The target is nucleoid-associated protein GCM10007100_28140 from Roseibacillus.

Target sequence: MNIAKLMEQAKKLQEAQADLSSKTVEASDPSGKVTVVANGAGEIQSLTIDPAIVSADDTEFLQNLVMSTCNSALKEARESAAKDMAANLNIPGLG

Starting binder sequence: SSDLEDIEKNLKEYLEEIEEALPEELGSIEEYKEALEEVKKAADKVIKAIKDDDDDDEIDDAILDFYRNLFKFFQKVIVLLLQKKLSQ

Backbone model:
Amino acid sequence: MNIAKLMEQAKKLQEAQADLSSKTVEASDPSGKVTVVANGAGEIQSLTIDPAIVSADDTEFLQNLVMSTCNSALKEARESAAKDMAANLNIPGLG
Amino acid sequence: SSDLEDIEKNLKEYLEEIEEALPEELGSIEEYKEALEEVKKAADKVIKAIKDDDDDDEIDDAILDFYRNLFKFFQKVIVLLLQKKLSQ
Repeated sequence: MNIAKLMEQAKKLQEAQADLSSKTVEASDPSGKVTVVANGAGEIQSLTIDPAIVSADDTEFLQNLVMSTCNSALKEARESAAKDMAANLNIPGLG
Repeated sequence: SSDLEDIEKNLKEYLEEIEEALPEELGSIEEYKEALEEVKKAADKVIKAIKDDDDDDEIDDAILDFYRNLFKFFQKVIVLLLQKKLSQ
């Protein structure tokens, strides 16, 4: 690898790194009652719960549904971020 | 198992190419070596996460950590190249 290629890779990586916070994914539970938006930096940006499923009689269900949806959103955001970083450097098999 | 061997080979070859190219451009300047060692450690963690069959979240975290360290390393190399040019 020569220095010109190295600098091109550095530029591509810098651009991909700068974009992580602005790229988001959205995940919902199967019924669409909980929606979570997360970004490539691993931050939850929003959580929306349909009031129809909020019940004092069933808090464990709500807690599990929210946790599951958050984990799904963060997983998808992480996957997307890893793929974007790999695509910018084109390291075979890493992404 | 062949996927792991390919990933390990590709990561090692990539880092080897970088390490061999730097003395040609930086001469006796060696201040990048600590950052390069951190990249190598992060690459080993990616390989270990895949070998240990960690879940996809753990593997993706290791991959992101590798790119974060590679980014810091590139920043260091750019600064050293600029400093060398300015001293000429």

All structures and binding effects described here are computed, not measured.

## Design 1: D60->A and D65->N

In the binder's fourth helix, D60 lies against target R78, E79 and A82, while D65 makes no lasting target contact. What do D60->A and D65->N do to the interaction?

Prediction: Nothing notable; the interaction holds. A60 keeps only target E79, suggesting that the aspartate's other contacts are dispensable. The starting binder remains the parent sequence, the one each new design is built on and compared with.

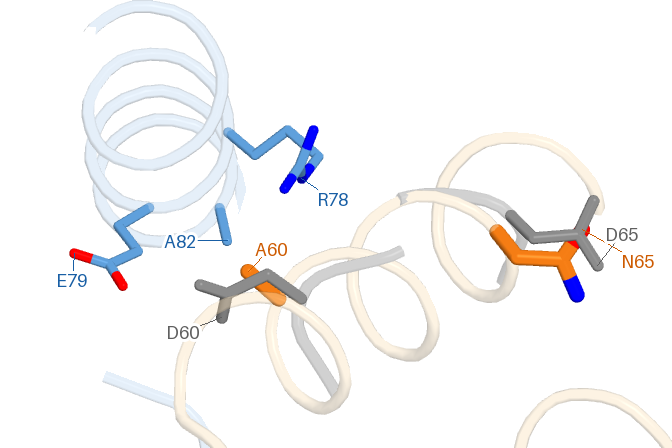
D60->A and D65->N near target R78, E79 and A82, with old side chains gray, new ones orange and target residues blue. Each close-up shows one of several predicted models, with close polar atoms joined by dashes; the text goes by what most predictions agree on, which may be fewer bonds.

## Design 2: A21->I and E25->G

Binder A21, in the first helix, grazes target M1, and E25, in the second, rests on target I3. Do A21->I and E25->G make the binder stickier?

Prediction: No, less sticky. The model cannot place this binder reliably. Isoleucine may crowd the target, or glycine may loosen the short helix. Neither is kept.

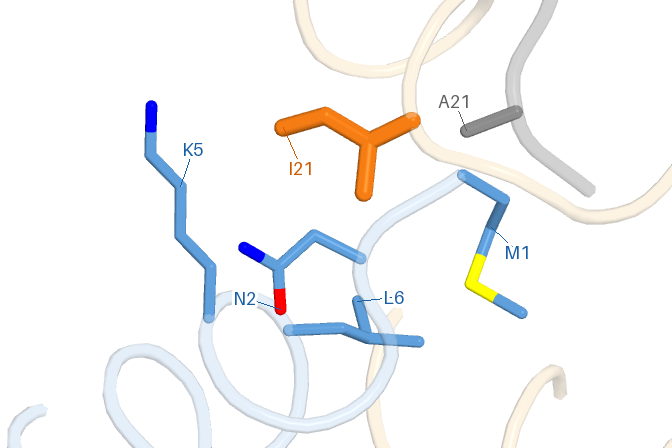
A21->I beside target M1, N2, K5 and L6.

## Design 3: D60->K and Y67->F

Binder D60 meets target R78, E79 and A82. Further along the helix, Y67 sits among target L13, M85, A86, L89 and L94. Do D60->K and Y67->F push affinity up or down?

Prediction: Down, with no dependable binding pose. Lysine could be repelled by target R78, but this pair alone cannot separate the two effects. The parent sequence stays.

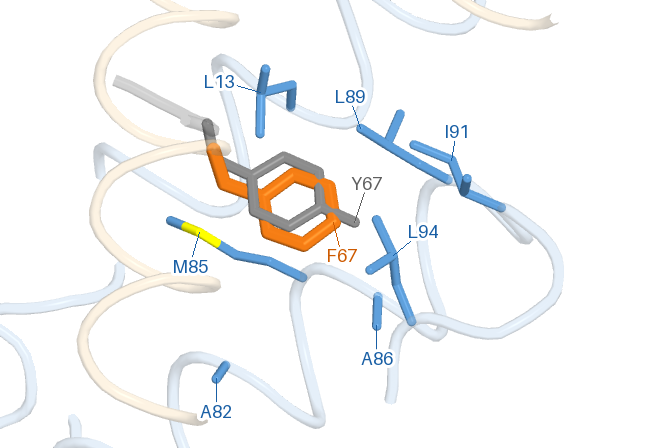
Y67->F among target L13, M85, A86, L89 and L94.

## Design 4: Y14->T and D56->E

Binder Y14, in the first helix, touches target M1, Q9 and I91 and hydrogen-bonds to Q9. D56, in the fourth, forms a salt bridge with target K75. Should we expect Y14->T and D56->E to boost binding?

Prediction: No, expect a steep decline. The complex becomes uncertain, and both mutations are dropped. Glutamate preserves the charge, so suspicion falls on threonine, which lacks the tyrosine's reach.

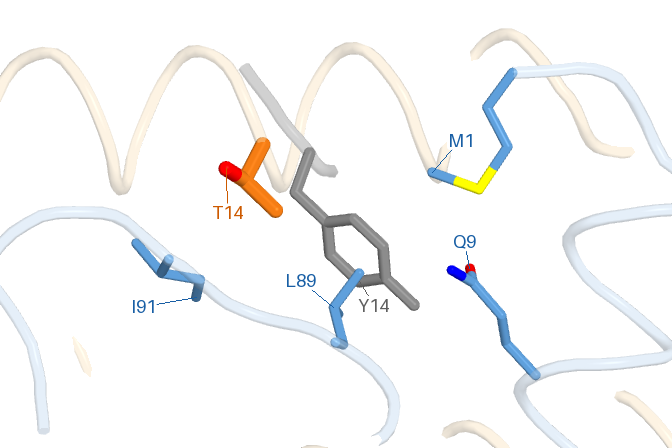
Y14->T beside target M1, Q9, L89 and I91.

## Design 5: Y67->F and I78->Q

Binder Y67 occupies the hydrophobic patch around target L13, M85 and L89, and I78, later in the same helix, leans on target M7. What do Y67->F and I78->Q do to the interaction?

Prediction: They tighten it. F67 keeps the tyrosine's partners, while Q78 only brushes target M7 and A10. Shedding a hydroxyl may suit this oily patch, though neither mutation is tested alone. The result also points to D60->K as design 3's problem. This becomes the parent sequence.

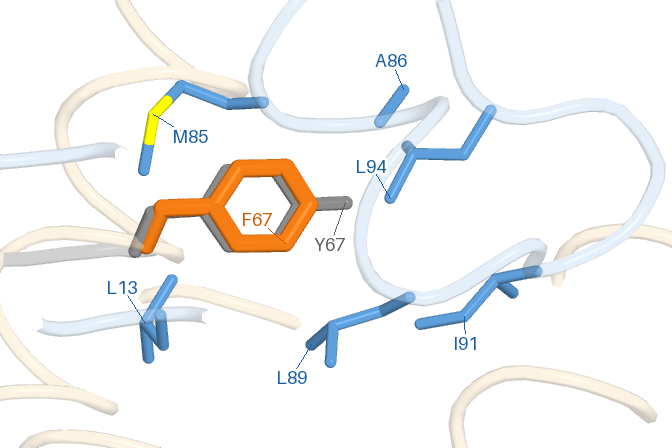
Y67->F with target L13, M85, A86, L89, I91 and L94.

## Design 6: F67->Q and F74->I

Binder F67 fills that same patch, and F74, two turns along, covers target L6, A10 and L13. Do F67->Q and F74->I make the binder stickier?

Prediction: No, far less sticky, and no convincing complex emerges. Trading two rings for a polar group and a smaller branched one probably strips the interface's hydrophobic center. Both are discarded.

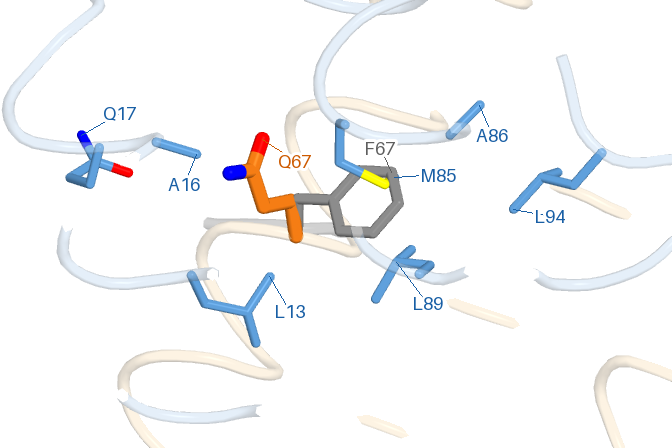
F67->Q amid target L13, Q17, M85, A86 and L89.

## Design 7: Y14->R and A21->S

Binder Y14 now contacts target M1, L89 and I91 and hydrogen-bonds to Q9, while A21 touches target N2. Do Y14->R and A21->S push affinity up or down?

Prediction: Down. R14 still touches target I91 and hydrogen-bonds to the backbone of L89, and S21 bonds to the backbone of target M1. These bonds apparently cannot replace the ring's packing and its link to Q9. The parent sequence is unchanged.

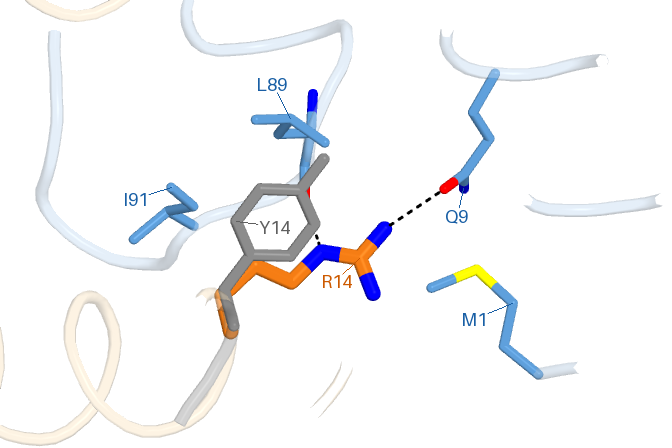
Y14->R near target M1, Q9, L89 and I91.

## Design 8: N10->F and E17->D

In the binder's first helix, N10 touches target P92 and hydrogen-bonds to its backbone, and E17 lies against target M1. Should we expect N10->F and E17->D to boost binding?

Prediction: Yes, a boost is likely. F10 spreads across target L89, N90, I91 and P92, binder I7 settles against target I91 and L94, and D17 scarcely reaches M1. Covering this largely nonpolar stretch plausibly outweighs the lost hydrogen bond, though the mutations are not separated. Both enter the parent sequence.

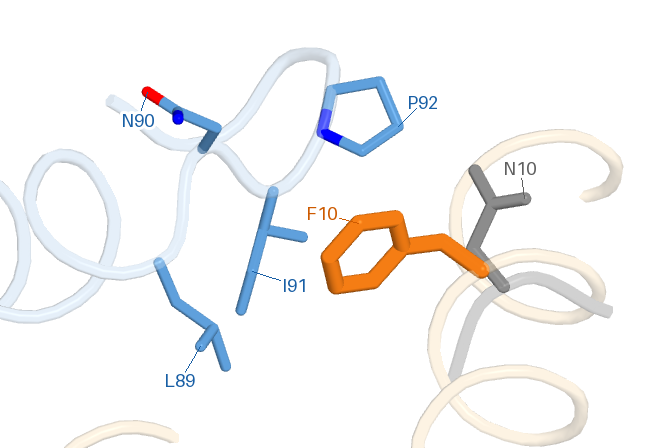
N10->F beside target L89, N90, I91 and P92.

## Design 9: I18->R

Binder I18, in the first helix, rests on target L6. What does I18->R do to the interaction?

Prediction: It loosens the interaction greatly, leaving the binder's placement unresolved. A long, charged side chain is probably hard to bury against leucine. I18 stays.

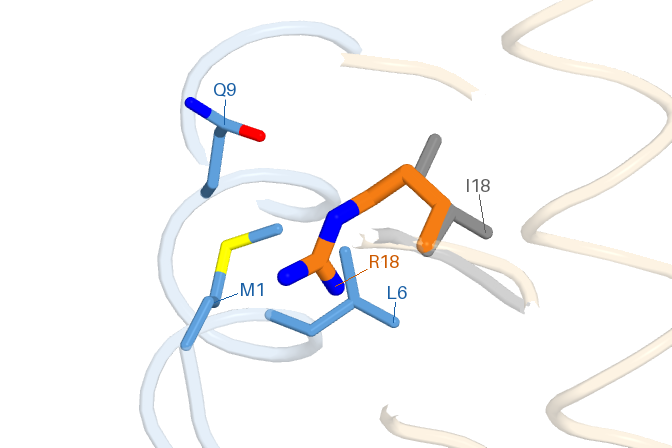
I18->R, overlaid on the parent's pose, near target M1, L6 and Q9.

## Design 10: F66->L

Binder F66, in the fourth helix, makes only glancing contact with target L89. Does F66->L make the binder stickier?

Prediction: No, much less sticky. L66 skims target L89 and I91, so the contacts do not explain the drop. The ring may support the binder's own fold, and it is retained.

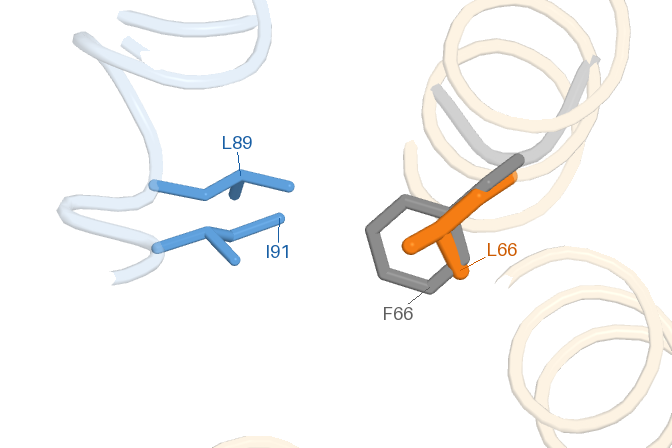
F66->L near target L89 and I91.

## Design 11: F10->M and L81->I

Binder F10 covers target L89 through P92, and L81, late in the fourth helix, touches target I3. Do F10->M and L81->I push affinity up or down?

Prediction: Sharply down. M10 holds only target P92, I81 hardly reaches target I3, and binder I7 loses target I91 and L94. This largely undoes design 8's new packing, consistent with a broad ring mattering at position 10, although L81->I may contribute. Neither is adopted.

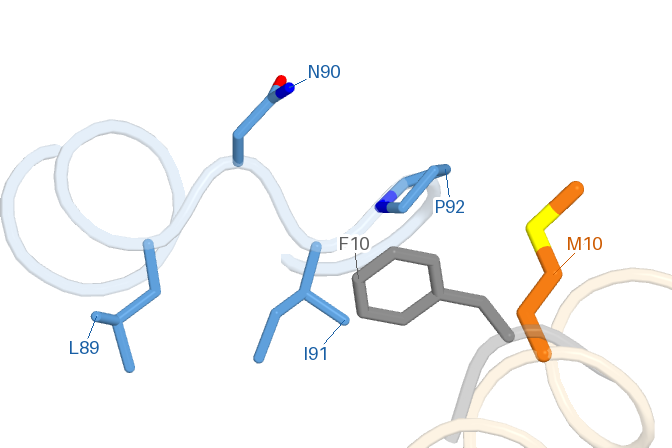
F10->M alongside target L89, N90, I91 and P92.

## Design 12: I18->M and D57->I

Binder I18 contacts target L6. D57, early in the fourth helix, touches target K75 and forms a salt bridge with R78. Should we expect I18->M and D57->I to boost binding?

Prediction: No, expect little change. M18 still meets L6, supplying the nonpolar surface that arginine presumably could not. I57 lies along K75 and R78, perhaps replacing the salt bridge with packing. The parent sequence stands.

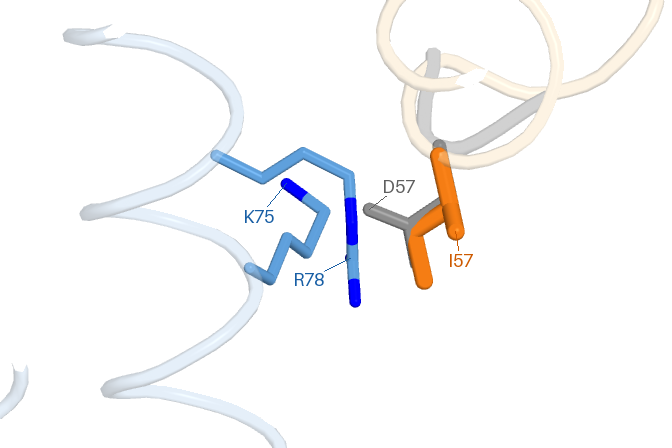
D57->I next to target K75 and R78.

## Design 13: D56->K

Binder D56 has no persistent target contact in the current parent sequence. What does D56->K do to the interaction?

Prediction: It tightens the interaction. K56 reaches target E79. Its length and positive charge probably suit that acidic neighbor, although no salt bridge is modelled. K56 joins the parent sequence.

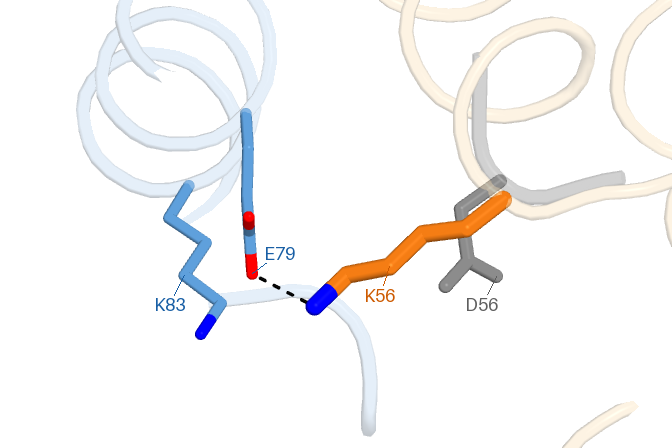
D56->K near target E79 and K83.

## Design 14: F71->I

Binder F71, midway along the fourth helix, now touches only target Q14. Does F71->I make the binder stickier?

Prediction: Yes, stickier. I71 contacts target L13, Q14 and Q17, and binder L70 and F74 also close onto L13. The smaller side chain seems to let the helices fit more snugly. It is carried forward.

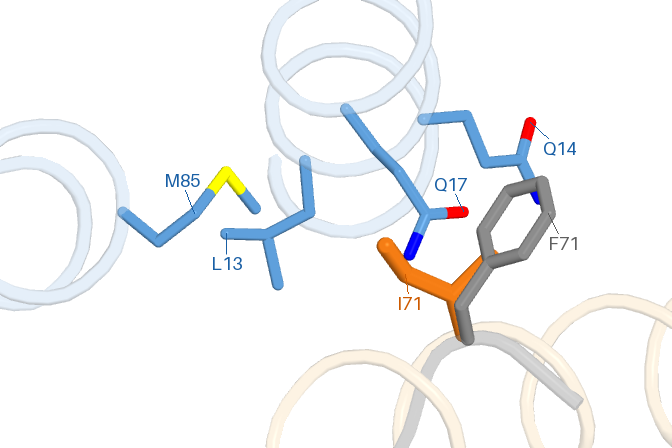
F71->I among target L13, Q14, Q17 and M85.

## Design 15: K45->A

Binder K45, in the third helix, has no regular partner on the target. Does K45->A push affinity up or down?

Prediction: Neither direction, it seems. A45 also stays clear of the target, which probably explains the indifference. The parent sequence keeps K45.

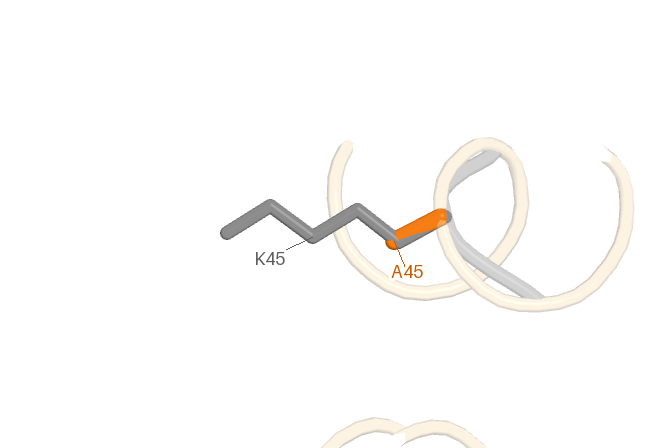
K45->A, with no target residue close enough to draw.

## Design 16: F67->L

Binder F67 is surrounded by target L13, M85, A86, L89 and I91. Should we expect F67->L to boost binding?

Prediction: No, expect a decline. L67 retains only M85 and L89, and binder I7 loses target I91 and L94. Leucine is hydrophobic but appears too small to span the patch, so F67 remains.

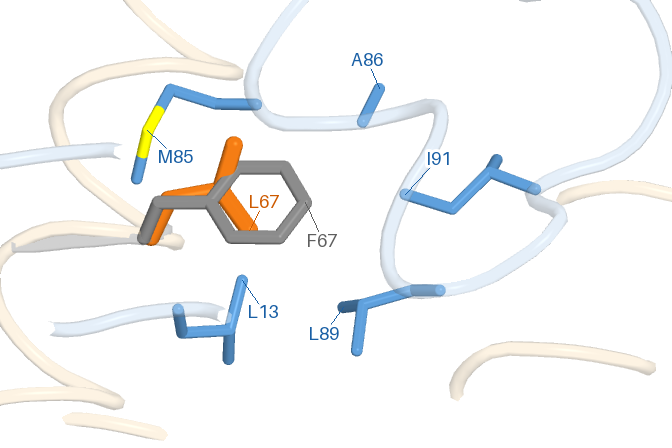
F67->L with target L13, M85, A86, L89 and I91.

## Design 17: A21->V

Binder A21 sits against target N2. What does A21->V do to the interaction?

Prediction: Nothing notable; the interaction holds. V21 touches target M1, N2 and I3, but binder L81 loses I3, possibly cancelling the gain. The mutation is not kept.

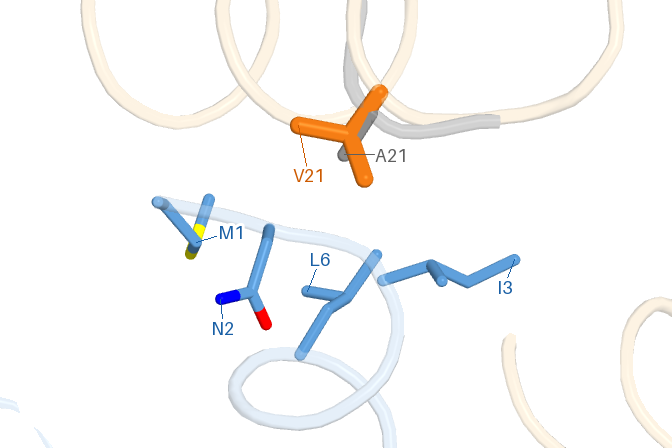
A21->V beside target M1, N2, I3 and L6.

## What the target wants

The best binder overall is design 14, carrying N10->F, E17->D, D56->K, Y67->F, F71->I and I78->Q. It is predicted to bind far better than the starting binder, with a confidently modelled interface.

Final sequence: SSDLEDIEKFLKEYLEDIEEALPEELGSIEEYKEALEEVKKAADKVIKAIKDDDDKDEIDDAILDFFRNLIKFFQKVQVLLLQKKLSQ

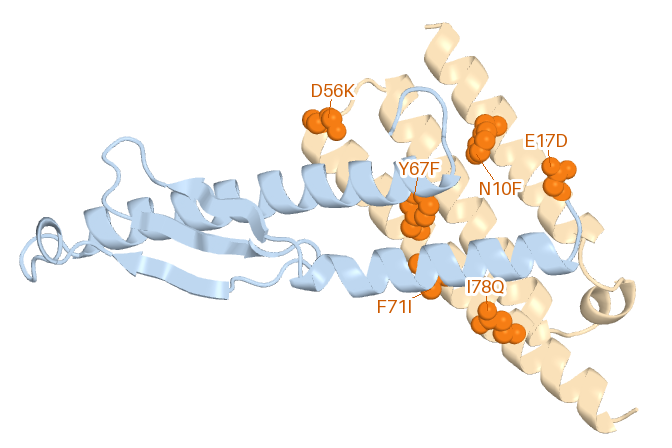
The final complex, with the target pale blue, the binder pale orange and side chains that differ from the start as orange spheres.

The predictions favor a mostly hydrophobic face built from the binder's first and fourth helices. At its center, binder F67 spans target L13, M85, A86, L89 and I91, F74 covers target L6, A10 and L13, and compact I71 suits the spot beside target Q14 better than a ring. From the first helix, binder F10 and I7 cover the target's stretch from L89 to L94, Y14 combines packing with a hydrogen bond to target Q9, and position 18 needs a nonpolar side chain against target L6.

At the edges, the predictions favor lysine at binder position 56, near target E79, and accept glutamine at 78, which ends up hydrogen-bonded to target Q14. Binder positions 57 and 60 appear more forgiving, though lysine at 60 is suspect.

The models argue against arginine at binder position 18 and against shrinking F67 or F66, even though F66 hardly meets the target. Paired mutations suggest the same caution about replacing the binder's rings at 10, 14 and 74.